The target was a Fido domain-containing protein from unclassified Elusimicrobiota.

Target sequence: MKYIYPKQIIYLHKRIIENTGGQEGLRDTRLLESAVYRPMATFGGQELYPDIFDKASALIHSLISNHPFFDGNKRTSYESMRIFLRINGYDIEAPDNQKYKFVMDIANHKLNLSDITNWIKHYSVKL

Starting nanobody, numbered sequentially along the chain: QVQLVESGGGLVQPGRSLRLSCAASGYIFSSYATAWYRQAPGKQRELVASIYTLGVTDYADSVKGRFTISRDNGKNTVYLQMNSLKPEDTAVYYCNVARGEYWGQGTQVTVSS

Predicted complex (target, then binder):
């Protein structure tokens, strides 16, 4: 299992803001770290998010919910999740309108965590 | 034990309608997302429609406006209403639940003159 870490997500965010505009930077480092390390969480010696798709779901949900950056949180969250999948041998193949709707549905609390996992599984392809 | 039974398939003429049902035992549809997939001979399985736990629905572009996914929690059943059927809709239709862990055996839909 390969993970994405806070420094890599900060770099990704910087690249996104350079291309799209908006205010660069973290609102709160702790909010970023909490979101980024959630996929690794354990309870009683057991992983709370055992498979790659559960981990991807925890990552995007937590990044969107924690809102750690001043701008670009939705796009940075989606791309961070996508990079996490790619370094573990998967990618997302979905139409752009479905990707946008997915991120908005997460942000508007219309999908719970299991729904997010299902969306990711539905559109994931093995590399 | 979770068991899924698809039904409602058949042979129909173009332009007609069918309603597929996915009935479950040992599973609560209101607690998890459900999807319909289809697979035509020699083709990859494709996602047709999804209904998520809180009622959000998604559709493949090829069926949008013609197909409707719905859920009856009282009957613990998910439906796919298929209107204005085309020969291109010919496939085996599968119900899928709980993050892809459970699949039914499928129901054949054939649209032919």
């Amino acid at each position: 299992m390969k993970y994405i870490y806070p420094k890599q997500i900060i770099y990704l965010h910087k690249r996104i803001i350079e291309n799209t505009g908006g205010q660069e930077g973290l609102r709160d480092t702790r909010l970023l770290e909490s979101a980024v390390y959630r996929p690794m969480a354990t309870f009683g010696g057991q992983e709370l998010y055992p498979d790659i798709f559960d981990k991807a779901s925890a990552l995007i949900h937590s990044l969107i919910s924690n809102h750690p950056f001043f701008d670009g949180n939705k796009r940075t969250s989606y791309e961070s999740m996508r990079i996490f999948l790619r370094i573990n041998g998967y990618d997302i193949e979905a139409p752009d309108n479905q990707k946008y709707k997915f991120v908005m549905d997460i942000a508007n609390h219309k999908l719970n965590l299991s729904d997010i996992t299902n969306w990711i599984k539905h559109y994931s392809v093995k590399l | 034990q979770v068991q899924l039974v698809e039904s409602g398939g058949g042979l129909v003429q173009p332009g007609r309608s069918l309603r597929l049902s996915c009935a479950a035992s040992g599973y609560i549809f209101s607690s998890y997302a459900t999807a319909w997939y289809r697979q035509a001979p020699g083709k990859q399985r494709e996602l047709v429609a999804s209904i998520y736990t809180l009622g959000v629905t998604d559709y493949a572009d090829s069926v949008k406006g013609r197909f409707t996914i719905s859920r009856d929690n009282g009957k613990n059943t998910v439906y796919l209403q298929m209107n204005s059927l085309k020969p291109e809709d010919t496939a085996v239709y599968y119900c899928n639940v709980a993050r892809g862990e459970y699949w039914g055996q499928g129901t054949q839909v054939t649209v032919s003159s």

Structures and binding changes alike came from a computer model's assessment of each variant's interface, not from measurements.

The first design made the swaps A35I/L54V in the binder. A35 in CDR1 had only grazed target H122, while L54 in CDR2 had rested against target K110. Predicted binding was sharply reduced, and the starting nanobody remained the baseline. The variant could not be placed reliably on the target. Both new side chains branch next to the backbone and may have fitted poorly, but this pair alone could not show which mattered.

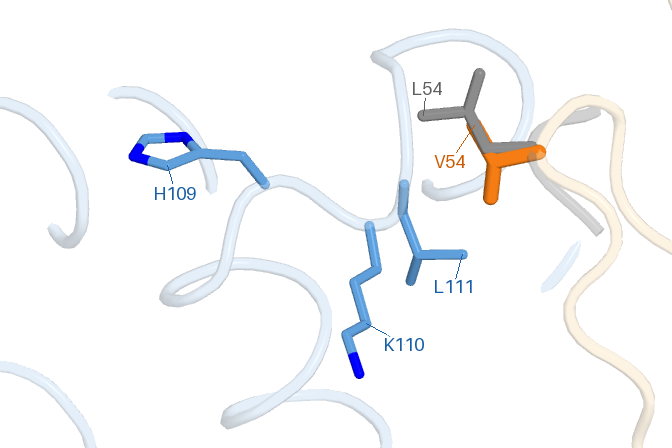
L54V overlaid on the baseline pose near target H109, K110 and L111, with the old side chain gray, the new one orange and target residues blue. Dashes in these pictures mark polar contacts in a single prediction; a bond that most other predictions lack is treated as absent in the text.

L54P changed only the leucine that lay against target K110. This greatly reduced predicted binding, and the swap was dropped. No dependable binding pose emerged. Proline has less reach than leucine and restricts the backbone, so it may have both withdrawn the contact and distorted CDR2.

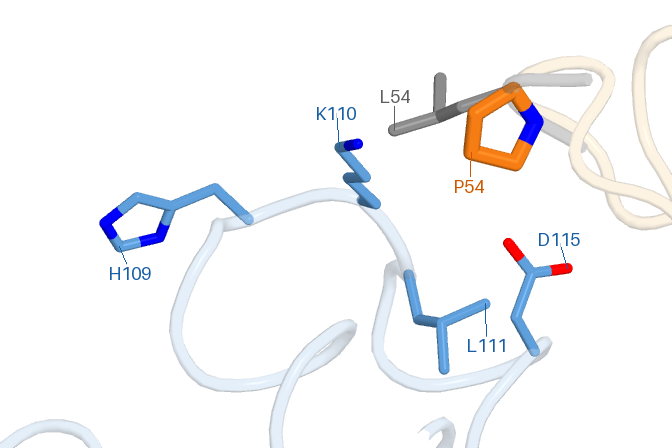
L54P overlaid on the baseline pose near target H109, K110, L111 and D115.

S50G/Y59R altered two CDR2 residues with marginal contacts, S50 to target H122 and Y59 to target Q98. Predicted binding was reduced, so the baseline stood. G50 had no consistent partner, and R59 made a backbone hydrogen bond to target Q98. Extra flexibility from glycine or the loss of the aromatic ring may have outweighed that bond.

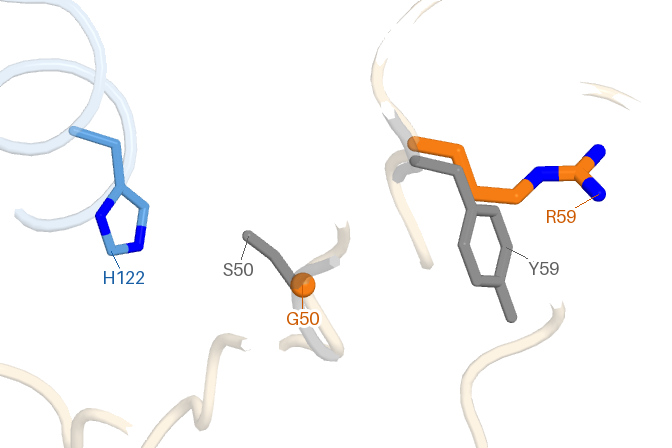
S50G/Y59R, shown with target H122.

Next came Y52R/V56Y, also in CDR2. Y52 had packed against target L111, D115 and W119, and V56 against target K110. The result was a large reduction in predicted binding, and neither swap was kept. The model found no convincing pose. Arginine might have been a poor match for the nonpolar surfaces of L111 and W119, or tyrosine too bulky at position 56.

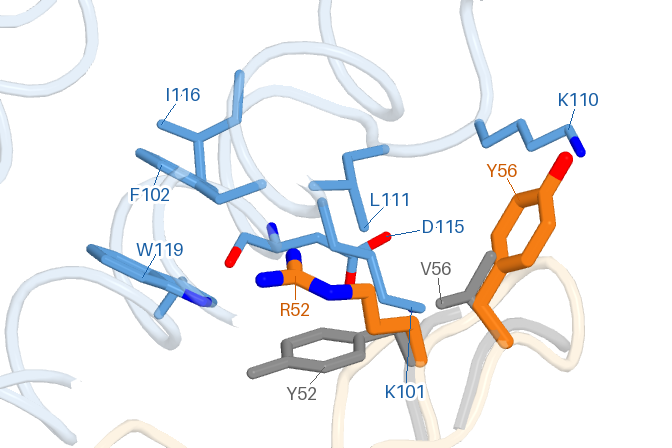
Y52R/V56Y overlaid on the baseline pose, with target residues including K110, L111, D115 and W119.

L54V was then tried alone, shortening the side chain that met target K110. Predicted binding was strongly reduced, and the baseline kept its leucine. With no trustworthy pose, there were no new contacts to read. This swap was thus enough to cause a loss without A35I, possibly because valine lacked the reach to cover the hydrocarbon stem of the lysine.

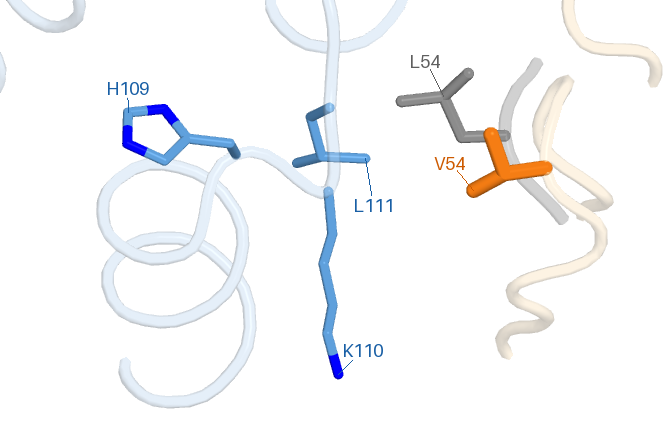
L54V superimposed on the baseline pose beside target H109, K110 and L111.

T53Y replaced a CDR2 threonine that had sat against target D115 and hydrogen-bonded to it through both side chain and backbone. Predicted binding was reduced by a wide margin, and the swap was discarded. The variant's placement was uncertain. Tyrosine also carries a hydroxyl, but at the far end of a large ring, so it probably could not reproduce threonine's close fit to the aspartate.

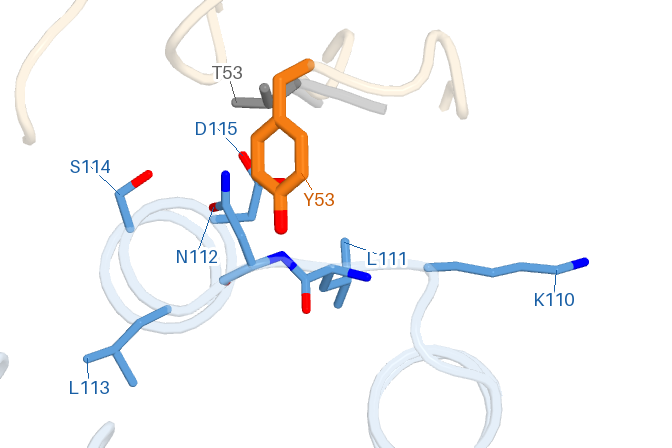
T53Y overlaid on the baseline pose beside target residues K110 through D115.

Y52F/D58G removed the hydroxyl from the ring lying on target L111, D115 and W119, along with the CDR2 carboxylate that formed a salt bridge to target K101. The pair greatly reduced predicted binding and was set aside. No reliable pose was obtained. Losing the charge pair was a plausible cause, although a role for the tyrosine hydroxyl could not be excluded.

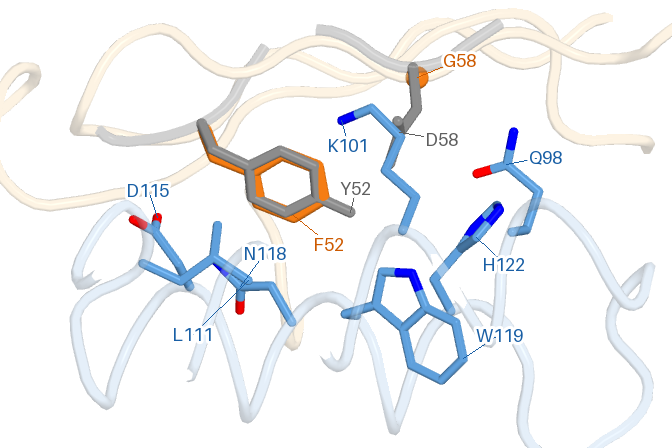
Y52F/D58G, with target residues including K101, L111, D115 and W119.

R99K moved the changes to CDR3. R99 had formed a salt bridge with target D54, leaned on target N118 and made backbone hydrogen bonds to N118 and K121, while sitting close to the positive charge of K121. Predicted binding improved, and this design became the baseline. K99 packed against target K121, and the arginine's other contacts were no longer seen. Easing the repulsion from K121 may have been worth more than those bonds: lysine is also positive, but its smaller tip can settle in a different place.

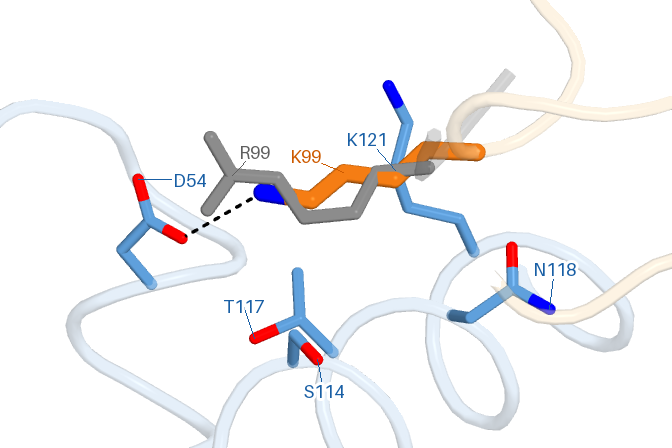
R99K, with target D54, S114, T117, N118 and K121.

On that baseline, T53Y/L54F put two aromatic rings side by side in CDR2. T53 had hydrogen-bonded to target N112 and D115, and L54 had touched target K110 and L111. Predicted binding was sharply reduced, and both swaps were dropped. The complex could not be modelled with confidence. Since T53Y had already caused a large loss alone, the result said little about phenylalanine at position 54.

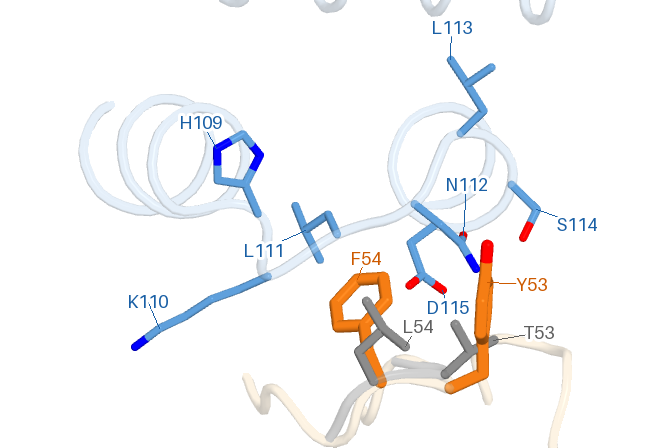
T53Y/L54F overlaid on the baseline pose beside target residues H109 through D115.

Y52R/L54G changed two binder residues that shared target L111, with Y52 also contacting target D115 and W119, and L54 target K110. A large reduction in predicted binding left the baseline as it was. No clear pose emerged. Removing both the ring and the leucine probably stripped away much of the nonpolar cover over L111, though the cost of each was not separated.

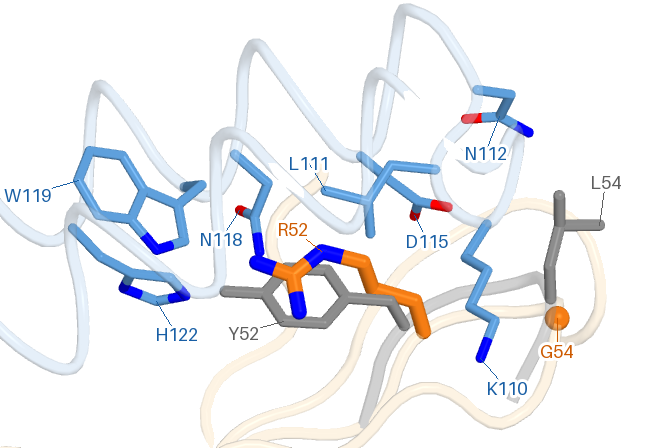
Y52R/L54G overlaid on the baseline pose, with target residues including K110, L111, D115 and W119.

L54Y/V56T replaced two CDR2 residues that had both lain against target K110 and L111, with V56 also reaching target D105. The pair improved predicted binding and was carried forward alongside R99K. Y54 spanned target K110, L111 and N112, whereas T56 only brushed target K101, D105 and K110. Binder T53 lost its hydrogen bond to N112 and its packing against D115. The broader reach of tyrosine may have compensated, or threonine may have suited the charged surroundings better than valine. Neither swap was tested alone.

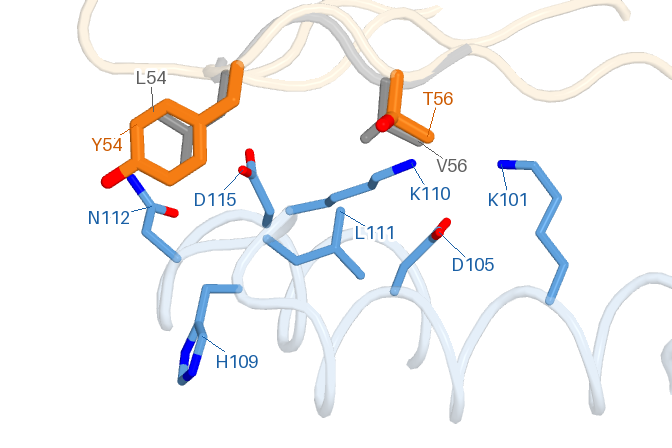
L54Y/V56T, with target residues including K101, D105, K110, L111 and N112.

T56I/T57Q followed. T56 had been in light contact with target K101, D105 and K110, and its neighbor T57 had made a backbone hydrogen bond to K101. Predicted binding was heavily reduced, so both threonines stayed. The model gave no dependable placement. Longer side chains may have crowded this stretch of CDR2 and shifted its backbone away from K101.

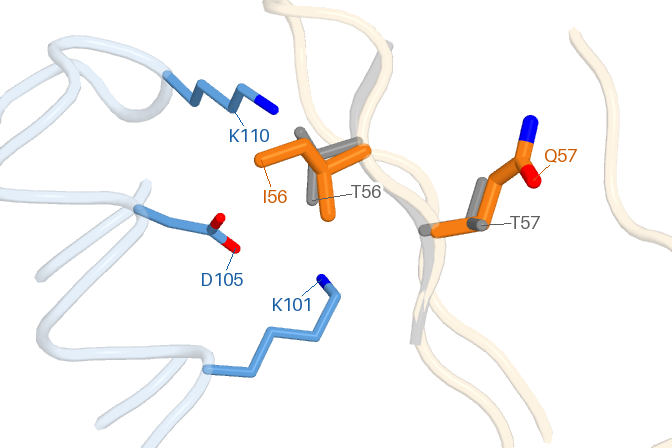
T56I/T57Q overlaid on the baseline pose near target K101, D105 and K110.

Y52L/Y59N exchanged two CDR2 tyrosines. Y52 had rested on target L111 and D115, and Y59 now had a backbone hydrogen bond to target Q98. This design greatly reduced predicted binding and was not kept. Its pose was unresolved. Leucine may have been a poor substitute for the flat ring at position 52, but a contribution from Y59N remained possible.

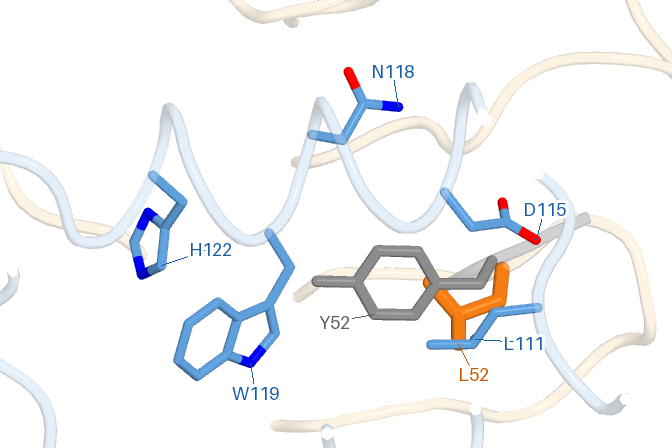
Y52L, with target L111, D115, N118, W119 and H122.

G100R/E101D changed two CDR3 residues that had no lasting contact with the target. Predicted binding was greatly improved, making this the new baseline. Binder D101 formed a salt bridge with target K121, while R100 had no steady partner on the target. Elsewhere, binder A33 regained its packing against target N118, and T53 recovered its hydrogen bond to target N112 and its packing against D115. The shorter aspartate may have held its charge in a better place for K121, and replacing glycine may have steadied the loop. The gain could be assigned only to the pair.

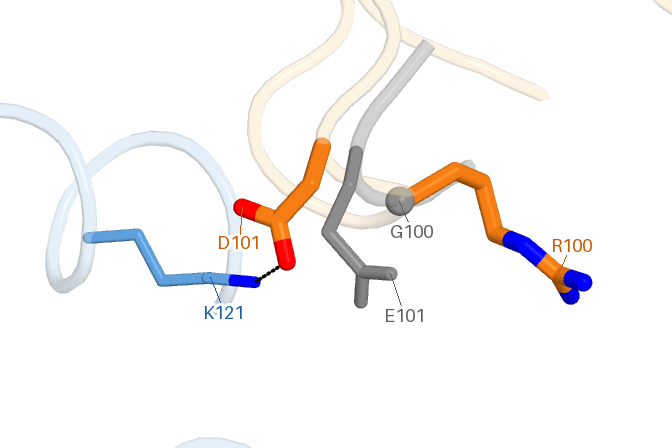
G100R/E101D, shown with target K121.

T56I/N96Q combined swaps in CDR2 and CDR3. In this baseline, T56 hydrogen-bonded to target K101 and lay against target K110, while N96 just reached target H122. Predicted binding was strongly reduced, and neither swap was retained. No credible pose was found. Isoleucine lacks the hydroxyl for a side-chain bond to K101, and both designs containing T56I fared badly, but each carried another swap that could have been responsible.

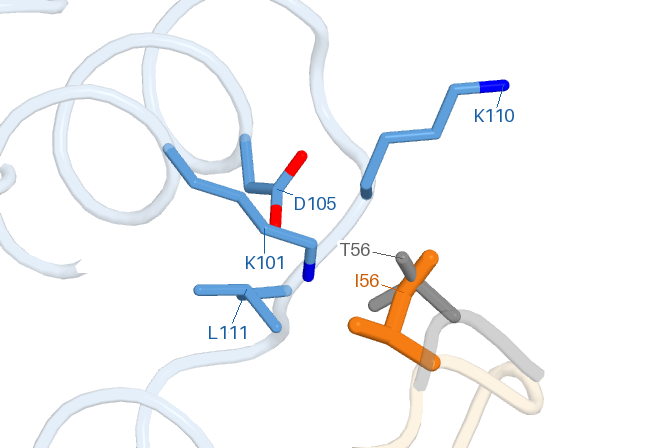
T56I, with target K101, D105, K110 and L111.

K99R restored the starting residue at this CDR3 position. By now K99 formed a salt bridge with target D54, packed against target S114 and T117, and made a backbone hydrogen bond to target N118. The reversal reduced predicted binding, so lysine stayed. R99 made the same contacts, but the salt bridge between binder D101 and target K121 disappeared. Arginine's broader charged group may have disturbed the area around K121, consistent with the earlier comparison at this position.

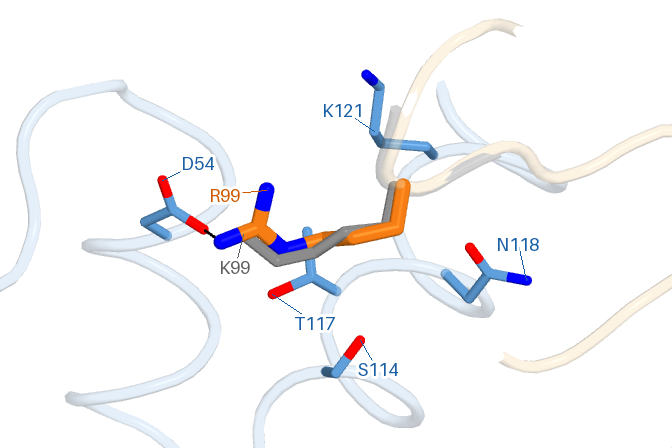
K99R, with target D54, S114, T117, N118 and K121.

The best design overall carried L54Y/V56T/R99K/G100R/E101D. Its predicted binding was greatly improved over the starting nanobody, and its interface was modelled with confidence.

Final sequence: QVQLVESGGGLVQPGRSLRLSCAASGYIFSSYATAWYRQAPGKQRELVASIYTYGTTDYADSVKGRFTISRDNGKNTVYLQMNSLKPEDTAVYYCNVAKRDYWGQGTQVTVSS

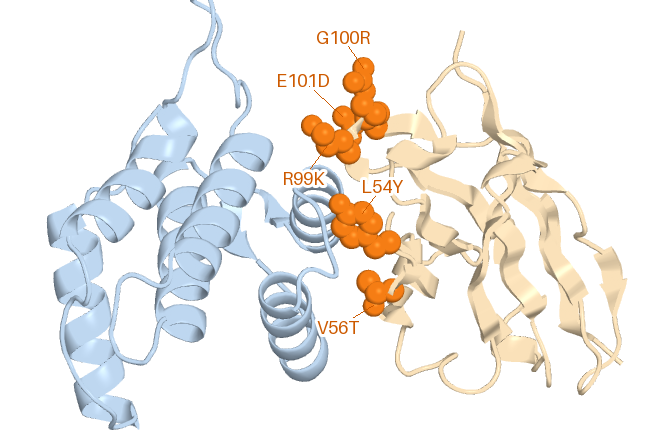
The whole final complex, with the target pale blue, the binder pale orange and side chains that differ from the start as orange spheres.

Taken together, the predictions favored a binder whose CDR2 fitted closely over the target surface from K101 to D115. That meant tyrosine at 52 against target L111 and D115, a small hydrogen-bonding threonine at 53 for N112 and D115, and a side chain with good reach at 54, best seen as tyrosine paired with threonine at 56. Binder T56, the T57 backbone contact and acidic D58 converged on target K101. In CDR3, the predictions preferred lysine to arginine at 99, near target D54, and aspartate at 101 facing target K121, together with arginine at 100.

Other modelled contacts were never tested by a swap: framework Y37 and L47 on target H122, L47 also on target Y123, framework D61 with target N97, and binder A33 and A98 against target N118.

The clearest things to avoid were valine or proline at 54 and a bulky tyrosine at 53, each of which sharply reduced predicted binding alone. Replacing Y52, removing the charge at 58 and placing isoleucine or tyrosine at 56 were also disfavored, although that evidence came only from paired swaps.